Recognizing a strand edge and its flanking surface on a universal stress protein

An exposed β-strand edge poses a double problem for a binder. Its backbone groups need hydrogen-bond partners in the right register, while the side chains around it need a surface that matches their shape and polarity. The target here, a universal stress protein from Weissella, presents such an edge next to a helix, and the binder is a 64-residue miniprotein.

Target sequence: MYKHILVPVDGSDISKHIFDQAVEIGQYLNIDKMTLLYVYEEHVISTPDHGVIYDVNRRDLSMESAKKKLEELKATTKADFTIETVVVEGDPRSLIGEKYPEDEGVDLIVMGATGKGNLERLLLGSVAQHVAKHAEVDTFLVR

Starting binder: MKVELMISLIRKLLPNNPDIKIFEEIEEDEETGKKRIQDIIIVATGEDGKEFYIVYINLKREEQ

Computed backbone of the complex, before any changes:
């Protein structure tokens, strides 16, 4: 049925909870592989007159630090399937919802319903909304 | 079938009698007016309200 779960995490306080839920889901579904994915975002400022401006001074996490955190999450559990850690740079909406699943054969996305802290506790985060609307694979949102 | 599989999974994740609701997302072809179910959406809430899940099952892929 499902073979490859993608688990995007954003380094927020709930990443461990999301990962633990995803592992339980993957075990129940007897998957082959899980990919822990951190998308290293470009921080840009858009203006009506000037388009997109890349803000090099605002970063939540370095790519090295992100990879280390993913490896630390992986080390907290044992699973009957392969767990891979991946850091990519780009737009999380299109990468998580469209490009990565198509390129790598993902058939289920398991991700947090809200992003970056608890700001939208009862509402879907913008990445989750995009993924739910545009992904061609099934999506399992967790809180 | 996927819907039943996902409901069984949710009951394992939320063993204390979760509130489960199922919705169908319908897409209409604006040129022809034809309607089809694009997604099945399962919304499940734990008894204490702290955990919830939303599952989107994409039916376009299943047709192939």
């Amino acid at each position: 049925m499902y073979k490859h779960i993608l688990v995007p995490v954003d380094g927020s306080d709930i990443s461990k909870h999301i990962f633990d839920q995803a592992v339980e889901i993957g075990q129940y579904l007897n998957i082959d592989k899980m990919t822990l994915l951190y998308v290293y975002e470009e921080h840009v400022i858009s203006t009506p007159d000037h388009g997109v401006i890349y803000d090099v001074n605002r970063r939540d996490l370095s790519m090295e630090s992100a990879k280390k955190k993913l490896e630390e999450l992986k080390a907290t559990t044992k699973a009957d399937f392969t767990i891979e850690t991946v850091v990519v740079e780009g737009d999380p909406r299109s990468l998580i919802g469209e490009k990565y699943p198509e390129d790598e054969g993902v058939d289920l996305i398991v991700m947090g319903a809200t992003g970056k802290g608890n700001l939208e506790r009862l509402l879907l985060g913008s990445v989750a909304q995009h993924v739910a609307k545009h992904a061609e694979v099934d999506t399992f949102l967790v809180r | 079938m996927k819907v039943e599989l996902m409901i069984s999974l949710i009951r394992k994740l939320l063993p204390n009698n979760p509130d489960i609701k199922i919705f169908e997302e319908i897409e209409e072809d604006e040129e022809t007016g034809k309607k089809r179910i694009q997604d099945i959406i399962i919304v499940a809430t734990g008894e204490d309200g702290k955990e919830f899940y939303i599952v989107y099952i994409n039916l376009k892929r299943e047709e192939q």

At the start, the binder's third strand pairs with the target strand running from Asp138 to Arg143, and its first helix lies across target Tyr2, Ile25, Tyr28, Leu29 and Phe140. Each mutant is compared with the parent, the best design up to that point, and all mutations are in the binder. The structures and binding effects come from a prediction model, so they are plausible estimates rather than measurements.

F52M is predicted to boost binding. At the beginning of the binder's third strand, methionine gives up the phenylalanine's contact with target Ala113 but still rests against target Arg143 and shares a backbone hydrogen bond with it. In the preceding binder loop, Lys50 now reaches Arg143 and Glu51 pairs with the backbone of target Glu120. A slimmer, flexible side chain may let this loop settle. The mutant becomes the parent.

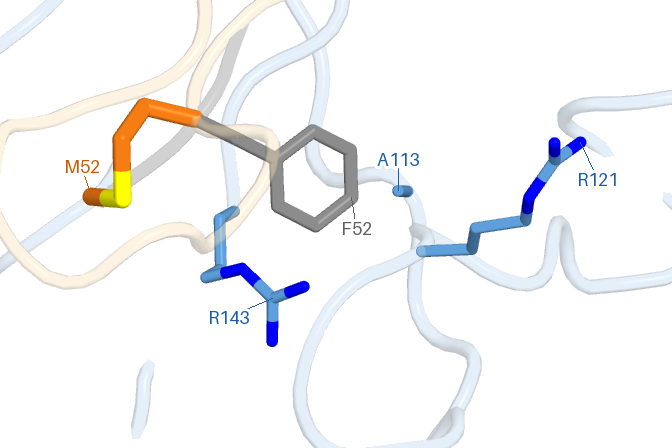
F52M near target Ala113, Arg121 and Arg143, with the old side chain in gray, the new one in orange and target residues in blue. In every panel, a dashed line is a polar contact in that particular model; the text follows the consensus of the predictions, so the two can differ.

With L13Y, M52D and Y56I together, predicted binding is much weaker. In the binder helix, Tyr13 hydrogen-bonds to target Glu24 but loses the leucine's contacts with Ile25 and Phe140. Asp52 forms a salt bridge to target Arg143 in place of the backbone bond, and Ile56 falls short of target Leu141. The new polar contacts apparently cannot repay the lost packing and strand pairing, although the mutations cannot be judged separately.

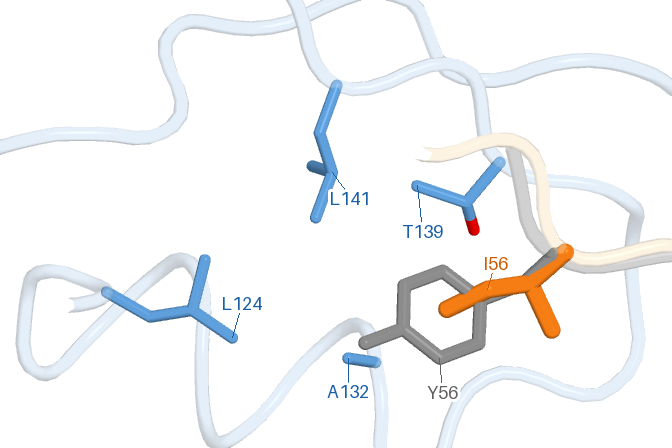
Y56I beside target Leu124, Ala132, Thr139 and Leu141.

K2I is predicted to be neutral. At the start of the binder helix, isoleucine still touches target Met1, but the lysine's contact with Tyr2 and salt bridge to Asp138 disappear. That ion pair seems dispensable here, perhaps because water competes well for both charges. The parent is kept.

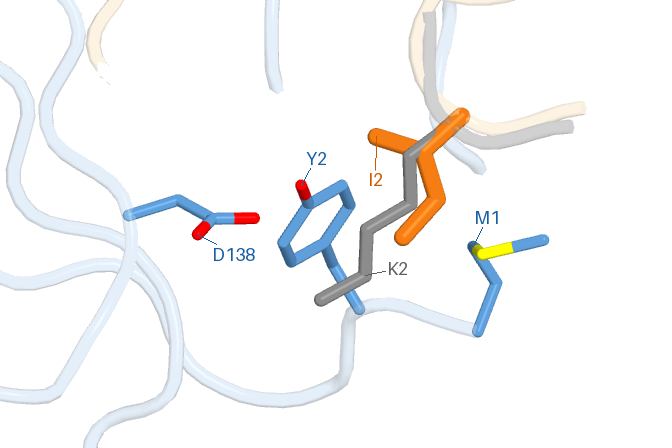
K2I with target Met1, Tyr2 and Asp138.

The combination M52W, V55N and N58Y is predicted to be strongly deleterious. The binder shifts, and its third strand slips by two residues. Tyr58 takes over the contacts of Tyr56 with target Ala132, Thr139 and Leu141, while Asn55 and Trp52 hydrogen-bond to target Arg143. Binder Met6 loses target Leu108. A second tyrosine may invite this alternative register at the helix's expense, but the other mutations could also drive the shift.

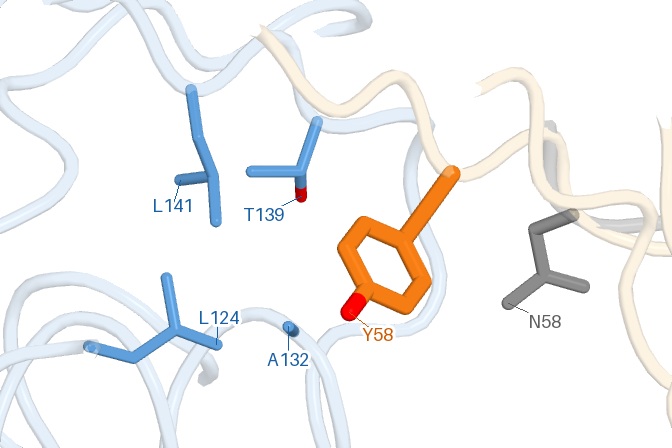
N58Y near target Leu124, Ala132, Thr139 and Leu141, with the parent superimposed on the mutant's pose.

L13M leaves predicted affinity essentially unchanged, and the parent stays. Methionine keeps the helix's contacts with target Glu24 and Ile25 and exchanges Phe140 for Gln21, against which binder Tyr53 no longer rests. One flexible aliphatic side chain seems able to stand in for another.

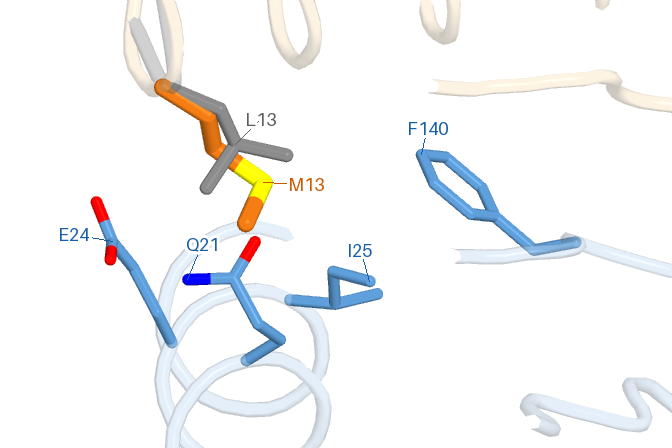
L13M among target Gln21, Glu24, Ile25 and Phe140.

Y56H makes the modelled interaction weaker. Histidine preserves the strand's backbone bond to target Thr139 but loses the tyrosine's packing against Ala132 and Leu141. The smaller, more polar ring probably covers this nonpolar patch poorly, which suggests that backbone pairing is only part of what position 56 supplies.

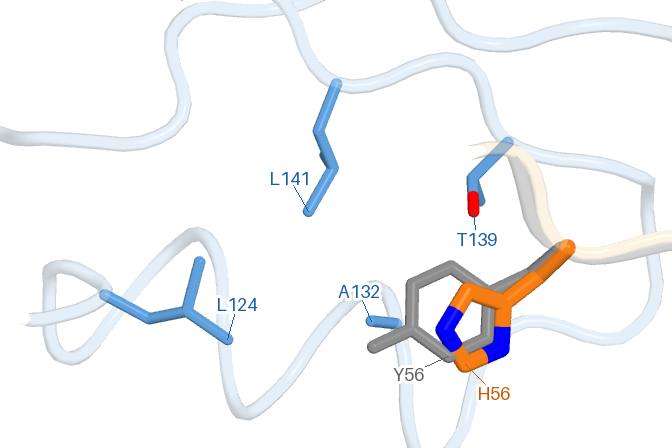
Y56H facing target Leu124, Ala132, Thr139 and Leu141.

For L13F, predicted affinity is lower. Phenylalanine touches target Glu24 and Ile25 but not Phe140. Since methionine loses Phe140 without penalty, that loss is an incomplete explanation. A rigid ring may instead disturb how the binder sits, as binder Leu5 also loses target Tyr2, and Lys50 and Glu51 lose their contacts with target Arg143 and Glu120, respectively.

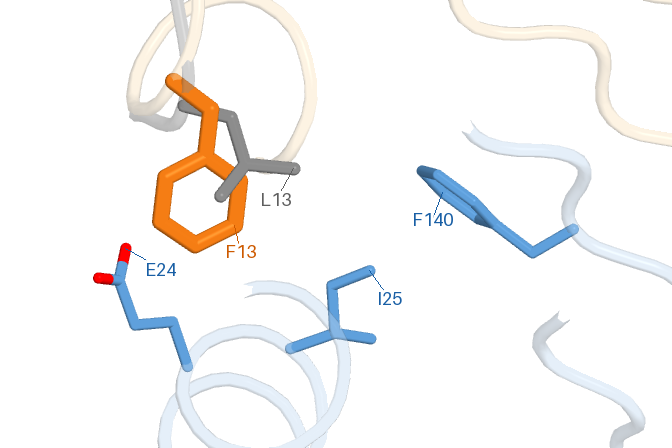
L13F with target Glu24, Ile25 and Phe140.

Together, K50F, E51G and Y56K are predicted to diminish binding. Phe50 abandons the lysine's contacts with target Leu119 and Arg143. Gly51 only grazes Arg143, whereas the glutamate engages it along with the target loop from Glu120 to Leu122. Lys56 hydrogen-bonds to the backbone of target Ala132 but no longer covers the nonpolar patch. Either the looser loop or the uncovered patch could account for the result.

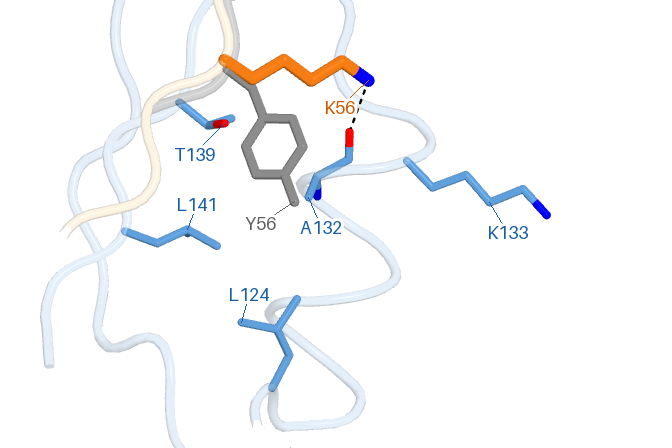
Y56K beside target Leu124, Ala132, Lys133, Thr139 and Leu141.

Predicted binding is weaker for the mutant carrying K2V, G49K and R61F. Val2 retains only target Met1, much as isoleucine does. In the binder loops, Lys49 finds no lasting partner, and Phe61 loses the arginine's contact with target Glu136. Because K2I is tolerated, the loop mutations are the likelier cause, though neither is tested alone.

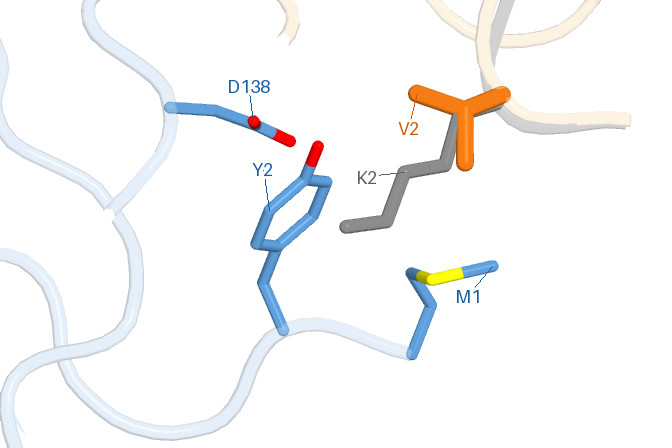
K2V near target Met1, Tyr2 and Asp138.

L5E, K50S and V55L jointly lower predicted affinity. Glu5 touches target Met1 instead of Tyr2 and Leu29, and the short Ser50 only brushes target Arg121 and Arg143. Leu55 maintains the strand's contact with target Phe140, but binder Leu9 and Leu13 both lose that ring. A charge at the helix's nonpolar face, or extra bulk beside Phe140, could be unseating the helix.

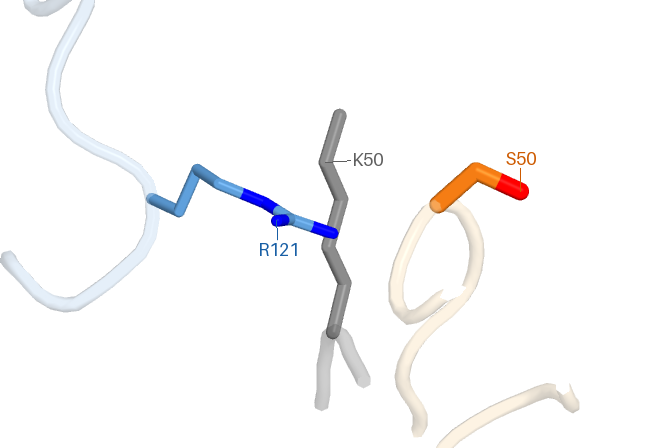
K50S and target Arg121, with the parent superimposed on the mutant's pose.

When M6K, L9V and I54L are combined, predicted binding is far weaker. The model finds no reliable placement for the binder, so new contacts cannot be assigned. In the parent, Met6 nestles among target Tyr2, Leu108 and Phe140, Leu9 meets the target helix, and Ile54 lies against target Leu122. Burying a lysine in the first of these sites would probably be costly, but this mutant does not isolate that effect.

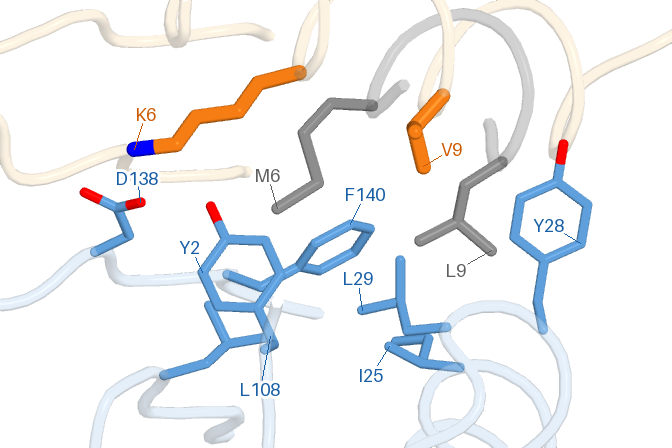
L9V and M6K superimposed on the parent's pose, with target Tyr2, Ile25, Tyr28, Leu29, Leu108, Asp138 and Phe140.

L9V alone is predicted to be neutral and is not carried forward. Valine reaches the same target residues as leucine, namely Ile25, Tyr28, Leu29 and Phe140, and binder Ser8 gains a hydrogen bond to Tyr28. The previous result therefore probably depends on M6K or I54L, separately or in combination with the other changes.

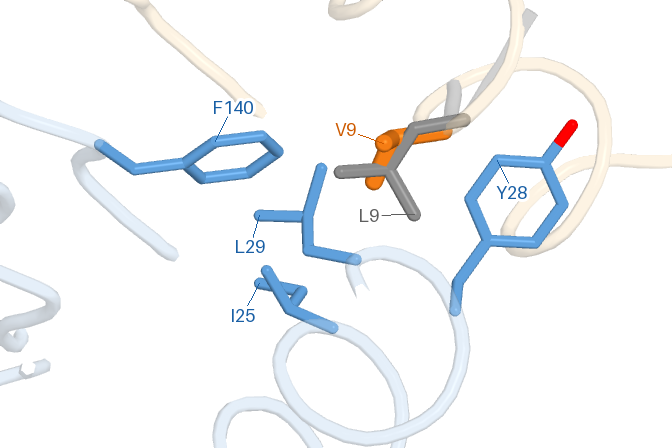
L9V among target Ile25, Tyr28, Leu29 and Phe140.

The modelled interaction gets weaker with L5G, M52Q and I54M. Gly5 has no side chain to offer target Tyr2 and Leu29, and only skims Tyr28. Gln52 and Met54 keep their backbone bonds, but the former loses its packing against target Arg143 and the latter turns from Leu122 to Leu141. Reduced nonpolar contact is a plausible cause, as is the poor helix propensity of glycine.

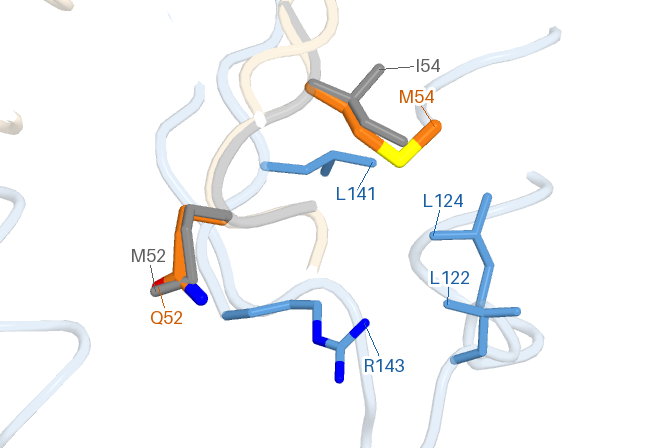
I54M and M52Q with target Leu122, Leu124, Leu141 and Arg143.

The set Q38R, T45I and K60R is predicted to be beneficial. In the binder's second strand, Arg38 comes just within reach of target Lys133, while Ile45, like threonine, has no stable target contact. Arg60, in the binder's tail, hydrogen-bonds to the backbone of target Lys133 and Ala135, where lysine has no lasting partner. A guanidinium group suits the carbonyls exposed at a helix end, so this is an attractive explanation, though not an isolated one. All three mutations pass into the new parent.

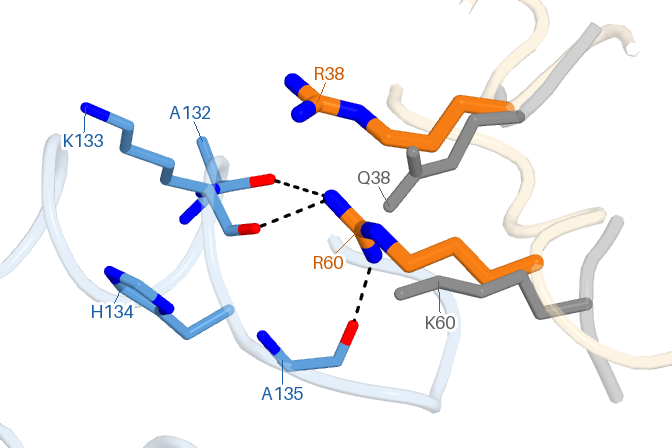
K60R and Q38R beside target Ala132, Lys133, His134 and Ala135.

With K2R, Y53F and L59M, predicted affinity is higher. Arg2 keeps the salt bridge to target Asp138 but leaves Met1 and Tyr2. Phe53 gives up the tyrosine's hydrogen bond to target Gln21 while staying against Gln21, Phe140 and Val142, and Met59 remains clear of the target. Binder Lys50 and Glu51 gain contacts in the target loop at Asn118 and Glu120. The contacts do not reveal which mutation helps, but the hydroxyl at position 53 appears unnecessary. This mutant becomes the parent.

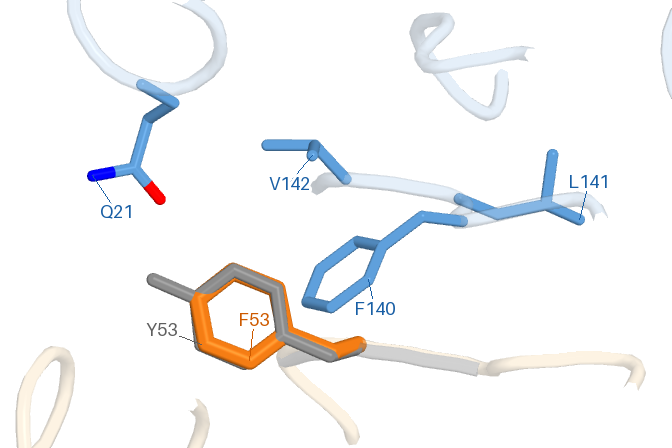
Y53F with target Gln21, Phe140, Leu141 and Val142.

R2L, D39F and G49K together are predicted to diminish binding sharply. Leu2 trades the salt bridge for contact with target Tyr2. Phe39 and Lys49 make no stable contacts, where their predecessors lightly touch target Ala132 and Glu120. These local changes hardly explain so large an effect. Binder Leu9 and Leu13 also lose target Phe140, suggesting a wider disturbance, and G49K recurs from an earlier mutant with weaker predicted binding.

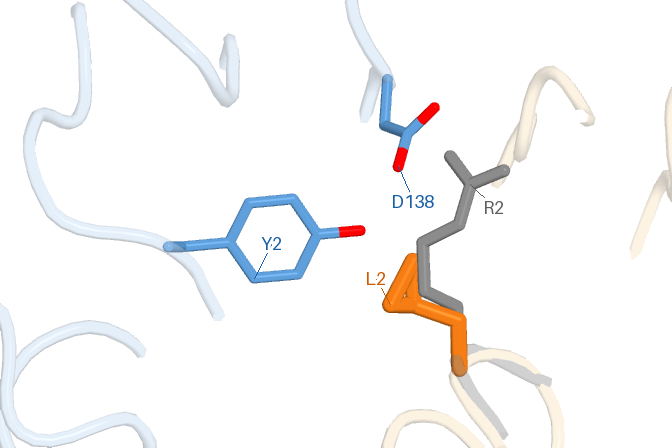
R2L near target Tyr2 and Asp138.

K35L has no appreciable effect on predicted binding. Neither side chain at this position in the binder's second strand makes lasting contact with the target, so the added hydrophobicity has nothing there to act on. The parent is retained.

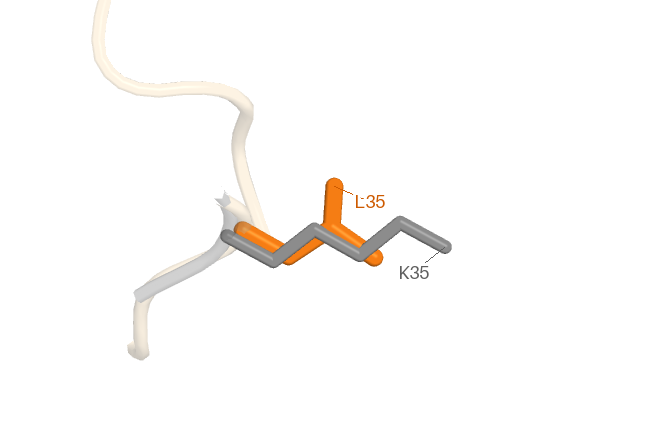
K35L, with no target residue close enough to be drawn.

The best design overall carries K2R, Q38R, T45I, F52M, Y53F, L59M and K60R. Its predicted binding is much stronger than that of the starting binder, and its interface is modelled with confidence.

Final binder: MRVELMISLIRKLLPNNPDIKIFEEIEEDEETGKKRIRDIIIVAIGEDGKEMFIVYINMRREEQ

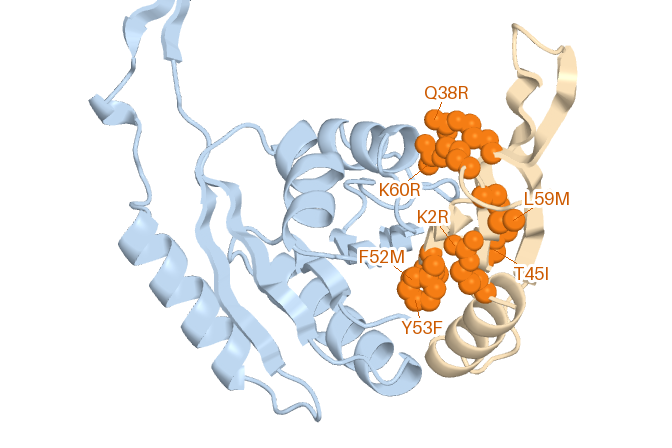
The final complex, with the target in pale blue, the binder in pale orange and side chains that differ from the start as orange spheres.

The predictions favor a binder that pairs in register with target Thr139, Leu141 and Arg143 and covers the nonpolar surface on both sides of that strand. On one side, binder Leu5, Met6, Leu9, Leu13, Phe53 and Val55 form a hydrophobic face over target Phe140 and its neighbors. Valine also serves at position 9 and methionine at 13. On the other side, position 56 favors a large aromatic side chain, tyrosine among those tried, against target Ala132 and Leu141, with Ile54 beside it. Position 52 favors flexible methionine over phenylalanine.

Around the rim, the favored design is polar. Binder Lys50 and Glu51 engage the target loop from Asn118 to Leu122, while Arg38, Asn58, Arg60 and Arg61 meet the stretch from target Lys133 to Glu136, largely through its backbone. The salt bridge from position 2 appears optional. The clearest things to avoid are phenylalanine at 13 and histidine at 56. With less certainty, because they appear only in combinations, the predictions also disfavor charge or glycine on the helix's nonpolar face, lysine at 49, and changes that loosen the loop at 50 and 51 or shift the strand's register.